User: The target is human nucleoside diphosphate kinase B.

Target sequence: MANLERTFIAIKPDGVQRGLVGEIIKRFEQKGFRLVAMKFLRASEEHLKQHYIDLKDRPFFPGLVKYMNSGPVVAMVWEGLNVVKTGRVMLGETNPADSKPGTIRGDFCIQVGRNIIHGSDSVKSAEKEISLWFKPEELVDYKSCAHDWVYE

Starting binder: LPEYLSKKALNALMKRAEDLYEKFMKLPHTQQDNYAVADLFADIVQMAEVIRDNPEDFSLQDLEDLYNEAMGAMEQVEAIIARLEAELAAANQ

Folding the sequences together gives this model.
Amino acid sequence: MANLERTFIAIKPDGVQRGLVGEIIKRFEQKGFRLVAMKFLRASEEHLKQHYIDLKDRPFFPGLVKYMNSGPVVAMVWEGLNVVKTGRVMLGETNPADSKPGTIRGDFCIQVGRNIIHGSDSVKSAEKEISLWFKPEELVDYKSCAHDWVYE
Amino acid sequence: LPEYLSKKALNALMKRAEDLYEKFMKLPHTQQDNYAVADLFADIVQMAEVIRDNPEDFSLQDLEDLYNEAMGAMEQVEAIIARLEAELAAANQ
């Protein structure tokens, strides 16, 4: 079902250090998406190398692994209708100057390269990222009491 | 598909990104600059590869949106490089 679509959202080390975790969770909840999984961790280099494995031969790969290893992150799974695309819209543009007020980056990011958050770029990418960061038993199966107020 | 979404065009985009990365690496920069640039390049390359390798999984509008995001990230790399060049020029005065 389309309203069972899932996306992977990761709050990057700069977003955690800026104390934006609660606000980001609040926005996804207020939109009507269902939280399926969440963990707060310092991701290992080995894990990050698997997360970015398609980039392993790119010259920026070591810096990327070092960045994402530089501090704790929050990994999350959100579920809902069109959550991959809607999640990306809610994040805003990678350039904060292009991000509209009301998006996460538009409201909280000023400088280029401080974009605080990652969202899956496709349903296929989301499935891969979710399986890499969460075991199946870590995905919480529960019924939201709000479902019939969000969907027909 | 429009020519700018062809495999040839997307490979050229990724090559341009790598050329910009080499230019960045020749400039004095902080570790925070390195983090920002690496993250932007990951966005550019991942979006370009998704478009190049699986275009049939998306509507044309979704492909254009991903492409525009990649181009926005490219513009931000260029802005970082321009700032670093200005900082270097100021430091040499």

Every structure and binding outcome here comes from computation, not experiment. What does the binder swap Met47Lys do?

Expert: It is predicted to impair binding. Met47, on helix 2, only grazes target Arg88 and Asp121, whereas lysine forms a salt bridge with Asp121. Binder Asp43 also ends up near that aspartate, so repulsion may offset the gain. The starting binder remains the parent sequence.

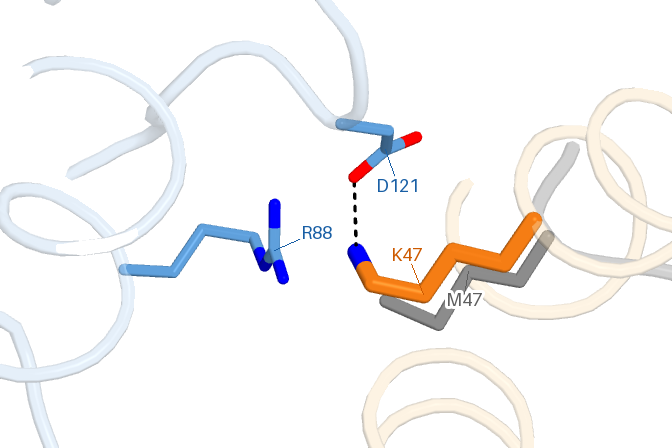
Met47Lys beside target Arg88 and Asp121, with the old side chain gray, the new one orange and target residues blue. In every panel, a dashed line is a polar contact in that particular model; a bond that most other predictions lack is treated as absent in the text.

User: What about Ala38Ser?

Expert: This design is predicted to bind much more weakly. Ala38, on helix 2, rests against target Gly63 and Leu64. With serine the binder cannot be placed reliably, so contacts offer no explanation.

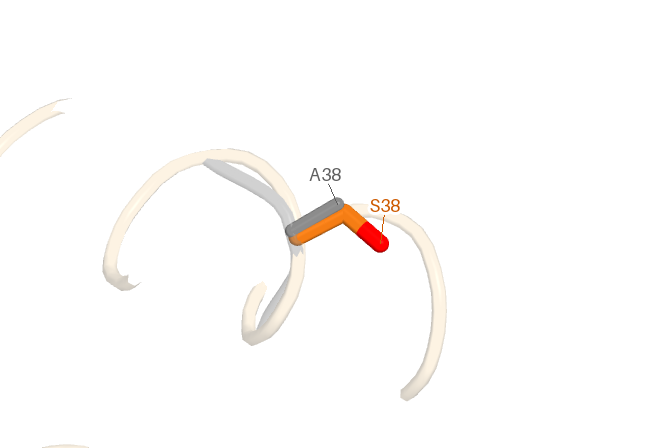
Ala38Ser, with the old binder overlaid on the new pose and no target residue near enough to draw.

User: And Phe41Ser?

Expert: It is predicted to improve binding, and joins the parent sequence. Either side chain touches target Phe60 from helix 2, but with serine, binder Ala42 reaches that ring too. Removing bulk may let the helix settle closer.

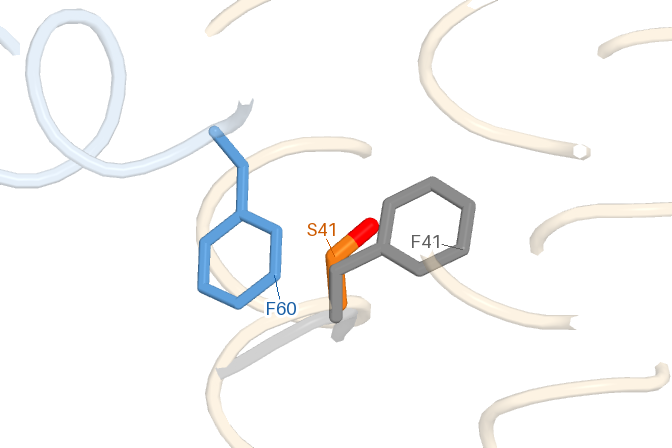
Phe41Ser beside target Phe60.

User: How does Gln32Arg/Tyr35Phe fare?

Expert: The pair is predicted to impair binding sharply. Gln32, on helix 2, hydrogen-bonds to target Arg114. Arginine bonds to target Gln111 instead and puts its positive charge beside Arg114. Phe35 keeps tyrosine's packing against target Lys66, Tyr67 and Ser70, making repulsion the likelier cause, though neither swap is isolated.

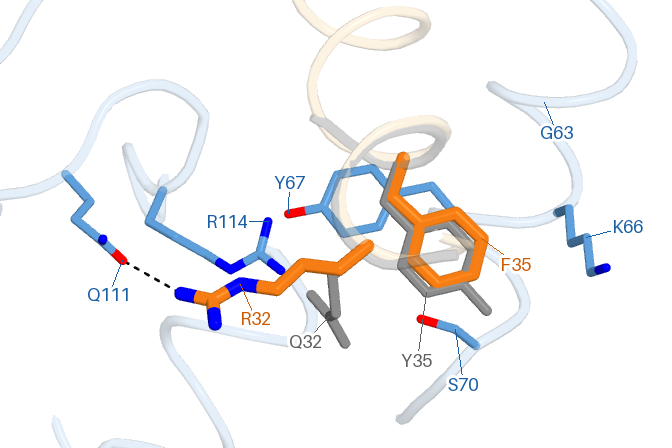
Gln32Arg/Tyr35Phe among target Lys66, Tyr67, Ser70, Gln111 and Arg114.

User: What happens with Ala42Trp/Asn54Glu?

Expert: The design is predicted to bind far more weakly. Trp42 keeps alanine's contacts with target Phe60 and Leu64 and adds Tyr52 and His118, but binder Ala36, Ala38 and Val45 lose packing, suggesting that the large ring displaces helix 2. Further along, Asn54 only brushes target Lys124, while glutamate lies against it and hydrogen-bonds to target Ser122.

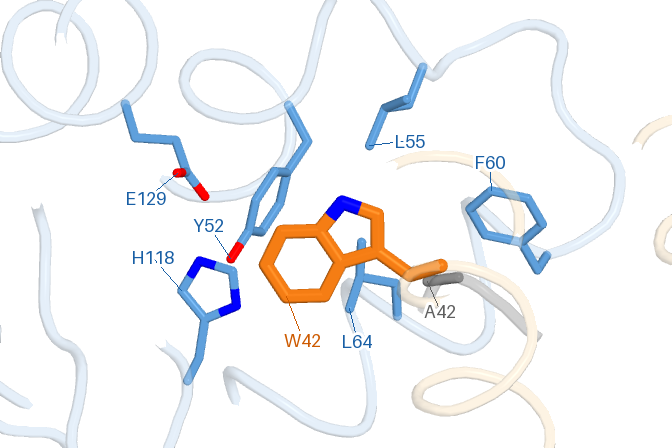
Ala42Trp among target Tyr52, Phe60, Leu64 and His118.

User: And Met47Lys/Asn54Glu?

Expert: Together they are predicted to improve binding, and both enter the parent sequence. Glancing contacts give way to polar ones: Lys47 pairs with target Asp121, and Glu54 engages target Ser122 and Lys124. Met47Lys alone was unfavorable, but that design also lacked Ser41, so Glu54 cannot take sole credit.

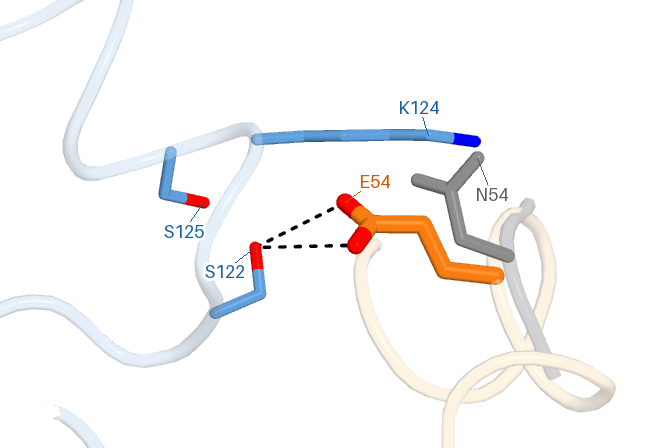
Asn54Glu beside target Ser122, Lys124 and Ser125.

User: What does Leu66Tyr/Glu69Lys do?

Expert: It is predicted to impair binding severely. Both original helix 3 residues hold target Arg88, leucine by packing and glutamate by a salt bridge. Tyr66 finds no stable partner, and Lys69 pairs with target Glu93 instead. Releasing Arg88 probably costs more than that bridge returns.

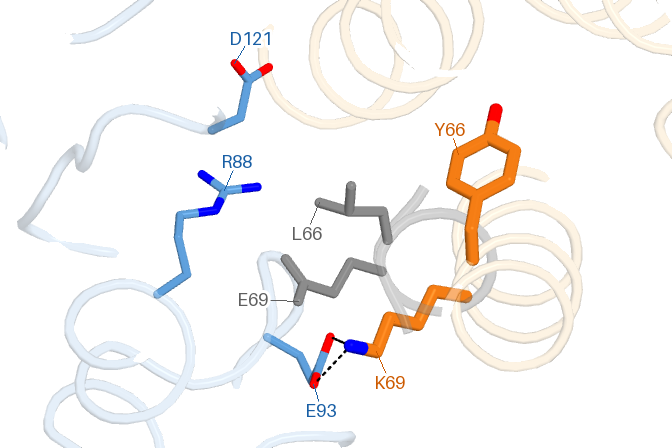
Leu66Tyr/Glu69Lys near target Arg88, Glu93 and Asp121.

User: How about Tyr35Trp?

Expert: Predicted binding is about the same, so the parent sequence keeps tyrosine. Tryptophan still covers target Tyr67 and Ser70 while losing Lys66, suggesting that this patch accepts different aromatic rings.

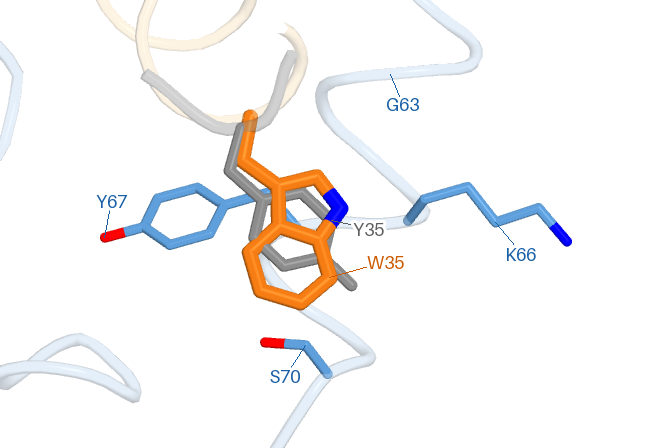
Tyr35Trp beside target Gly63, Lys66, Tyr67 and Ser70.

User: And Gln31Trp/Leu66Trp?

Expert: This design is predicted to bind much more weakly. Position 31, on helix 2, only skims the target with either residue. Trp66 keeps leucine's contact with target Arg88 and adds Asp121, but binder Gln32 loses its hydrogen bond and binder Tyr35 changes partners. The added bulk may disturb how helix 2 sits.

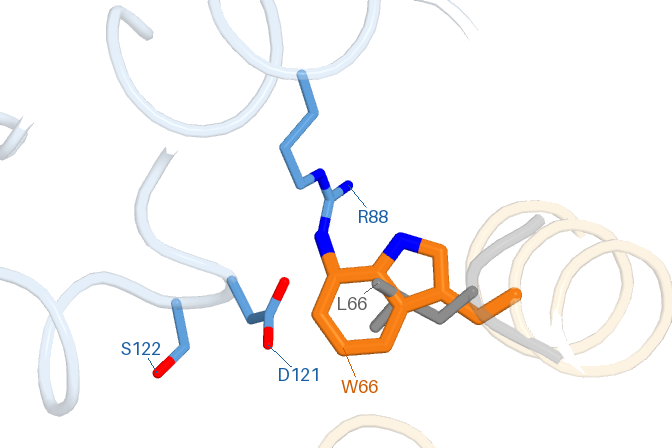
Leu66Trp near target Arg88, Asp121 and Ser122.

User: What comes of Glu18Asp/Ala38Ser?

Expert: It is predicted to bind more tightly and becomes the parent sequence. On helix 1, the shorter Asp18 preserves the salt bridge to target Arg58 and packing against Pro59, and binder Met14 now reaches Arg58. Ser38 touches target Gly63 and Leu64 as alanine did. A shorter acid may draw helix 1 closer. Serine alone fared badly in the starting binder, so its effect appears to depend on context.

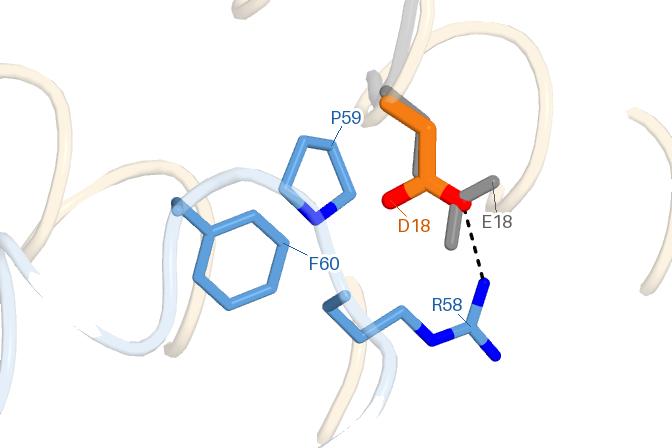
Glu18Asp beside target Arg58, Pro59 and Phe60.

User: What about Leu66Phe?

Expert: The swap is predicted to impair binding. Phenylalanine retains target Arg88 and adds Asp121, yet binder Asp62 loses packing against target Lys85, as does binder Asp39 against target Lys12. As the tyrosine and tryptophan designs also suggest, a rigid ring may fit here less well than leucine.

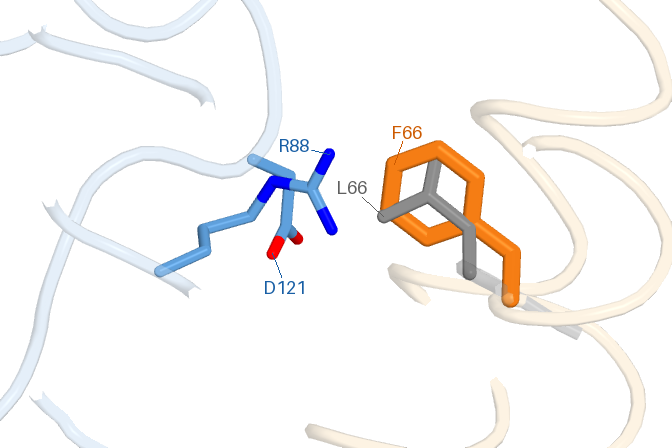
Leu66Phe beside target Arg88 and Asp121.

User: And Asp57Tyr?

Expert: The design is predicted to bind more weakly. Asp57, at the end of helix 2, forms a salt bridge with target Lys124, which the uncharged tyrosine hardly reaches. Losing that charge pair is the likely cost.

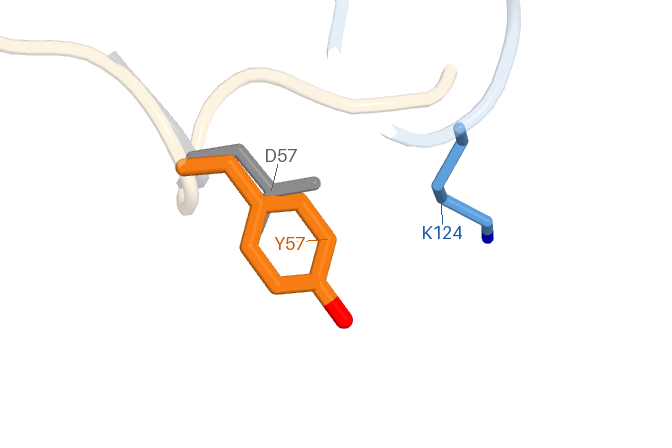
Asp57Tyr beside target Lys124.

User: How does Val45Leu/Gln76Thr fare?

Expert: It is predicted to impair binding greatly. Leu45 keeps valine's contacts with target Leu55, Arg58 and Phe60, but binder Glu49 loses its salt bridge to Arg58. On helix 3, Gln76 hydrogen-bonds to the backbone of target Thr94 and Gly113, whereas the shorter threonine bonds to target Asn95. Either loss could matter.

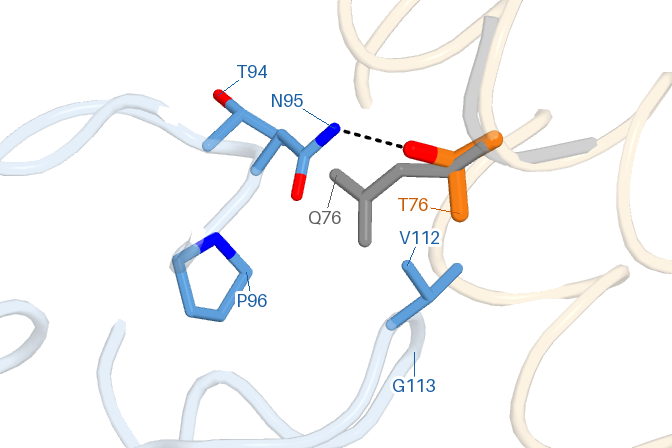
Gln76Thr among target Thr94, Asn95, Val112 and Gly113.

User: What does Glu22Arg/Tyr35Phe do?

Expert: Predicted binding is essentially unchanged, and neither swap is kept. Position 22, on helix 1, touches target Pro59 with either charge, and Phe35 preserves tyrosine's packing. This strengthens the suspicion that Arg32 caused the earlier Gln32Arg/Tyr35Phe result.

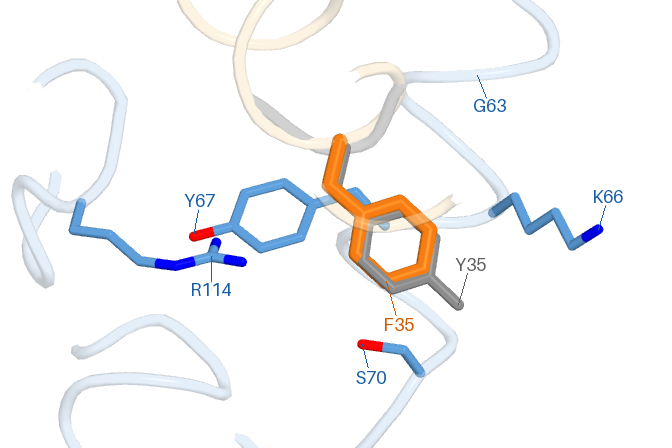
Tyr35Phe beside target Lys66, Tyr67 and Ser70.

User: And Val45Ile/Leu66Arg?

Expert: This design is predicted to bind far more weakly. Ile45 keeps target Arg58 and Phe60 but loses Leu55. Arg66 gains a hydrogen bond to the backbone of target Asp121, yet replaces neutral leucine with a positive charge against target Arg88. Poorer packing and repulsion may both contribute.

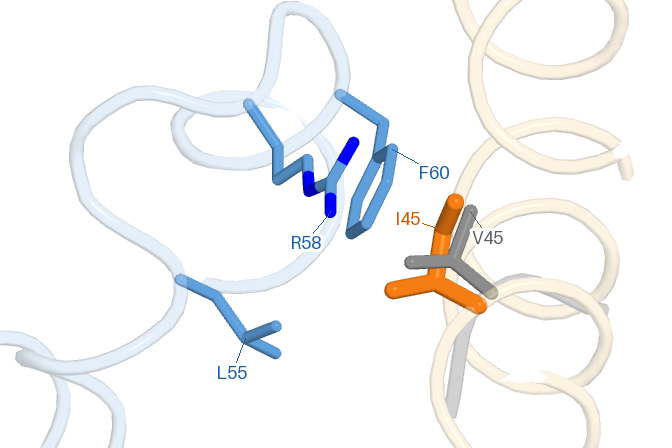
Val45Ile beside target Leu55, Arg58 and Phe60.

User: What happens with Ser41Tyr/Gln46Ile?

Expert: The pair is predicted to impair binding severely. Tyr41 leaves target Phe60, and Ile46 meets target Leu64 where glutamine met Leu55. The whole binder shifts, and its Asp18 loses target Arg58 and Pro59. This fits a preference for a small residue at 41, though Ile46 may share responsibility.

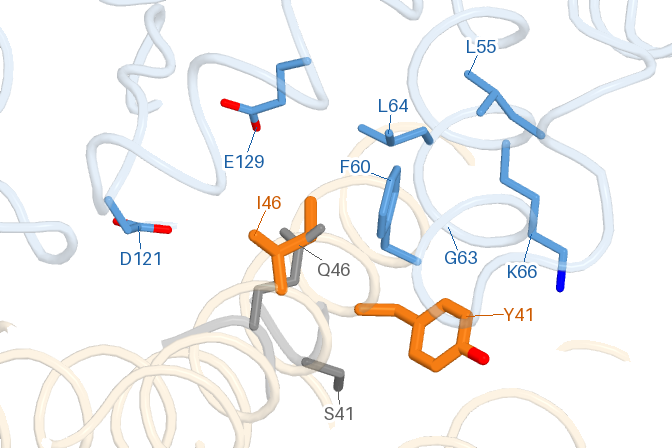
Ser41Tyr/Gln46Ile among target Leu55, Phe60, Gly63, Leu64 and Lys66.

User: How about Tyr35Phe/Gln46Lys?

Expert: It is predicted to bind about as tightly as the parent sequence, which stays. Phe35 again packs like tyrosine. Lys46 retains target Leu55 and adds a salt bridge to target Glu129, perhaps offset by packing lost at binder Asp39 and Asp62.

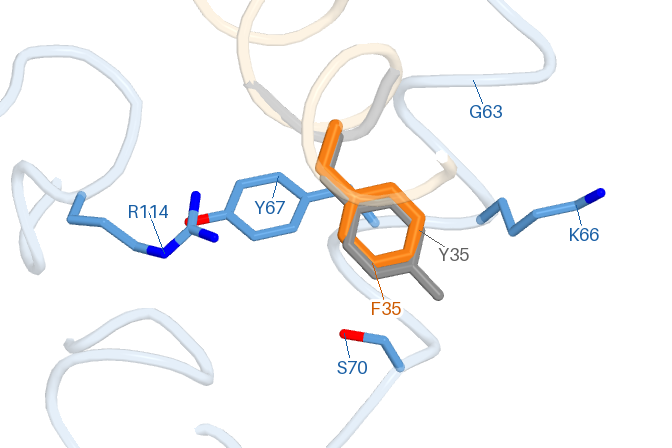
Tyr35Phe near target Lys66, Tyr67, Ser70 and Arg114.

User: And Tyr21Ile/Gln76Asn?

Expert: The design is predicted to bind much more weakly. Ile21, on helix 1, touches target Pro59 and Phe60 as tyrosine does. Asn76 hydrogen-bonds to target Asn95 but gives up glutamine's backbone bonds and its packing against target Val112. As with threonine, short reach is a plausible cause, though the swap is not isolated.

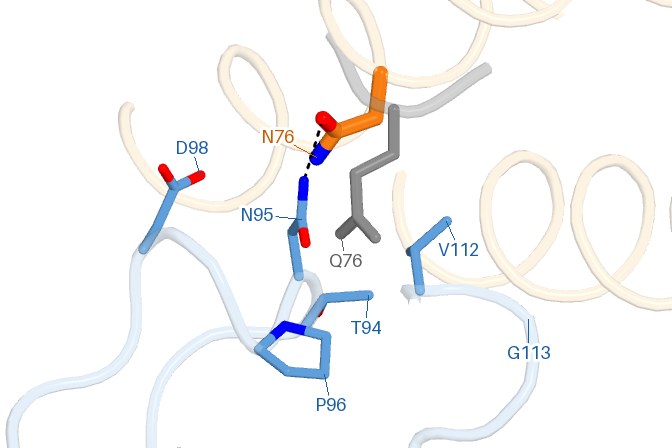
Gln76Asn among target Thr94, Asn95, Val112 and Gly113.

User: Which design ranks highest, and what does this target want from a binder?

Expert: The best carries Glu18Asp/Ala38Ser/Phe41Ser/Met47Lys/Asn54Glu and is predicted to bind far more tightly than the start, with a confidently modelled interface.

Final sequence: LPEYLSKKALNALMKRADDLYEKFMKLPHTQQDNYAVSDLSADIVQKAEVIRDEPEDFSLQDLEDLYNEAMGAMEQVEAIIARLEAELAAANQ

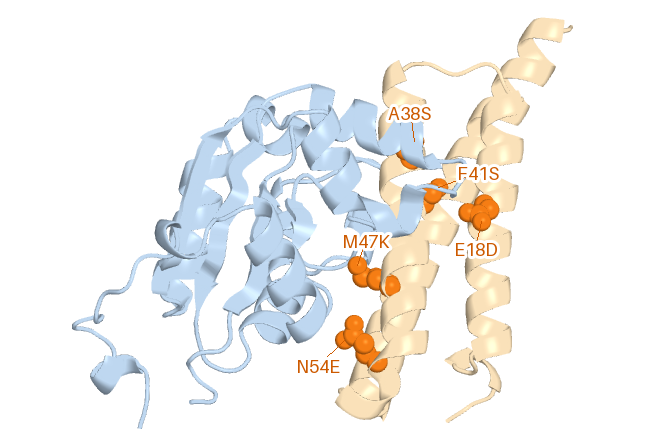
The final complex, with the target pale blue, the binder pale orange and side chains that differ from the start as orange spheres.

The predictions favor a close-fitting helix 2, with small residues at binder positions 41 and 42 and valine at 45 against the target's Leu55, Phe60 and Leu64 patch. Tyrosine, phenylalanine or tryptophan at 35 can cover target Tyr67. On helix 3, they favor leucine at 66 against target Arg88, and glutamine at 76, long enough to reach the target backbone.

Around these, they favor complementary charges: binder Asp18 and Glu49 for target Arg58, binder Asp39 for target Lys12, binder Asp57 for target Lys124 and binder Glu69 for target Arg88. Binder Lys47, facing target Asp121, is favored in the company of Ser41 and Glu54.

They disfavor aromatic rings at binder positions 41 and 66, and losing the acid at 57. Paired swaps also argue, less directly, against bulk at 42, shorter side chains at 76, and positive charges facing target Arg88 or Arg114. An added contact seems to help little when it costs existing ones.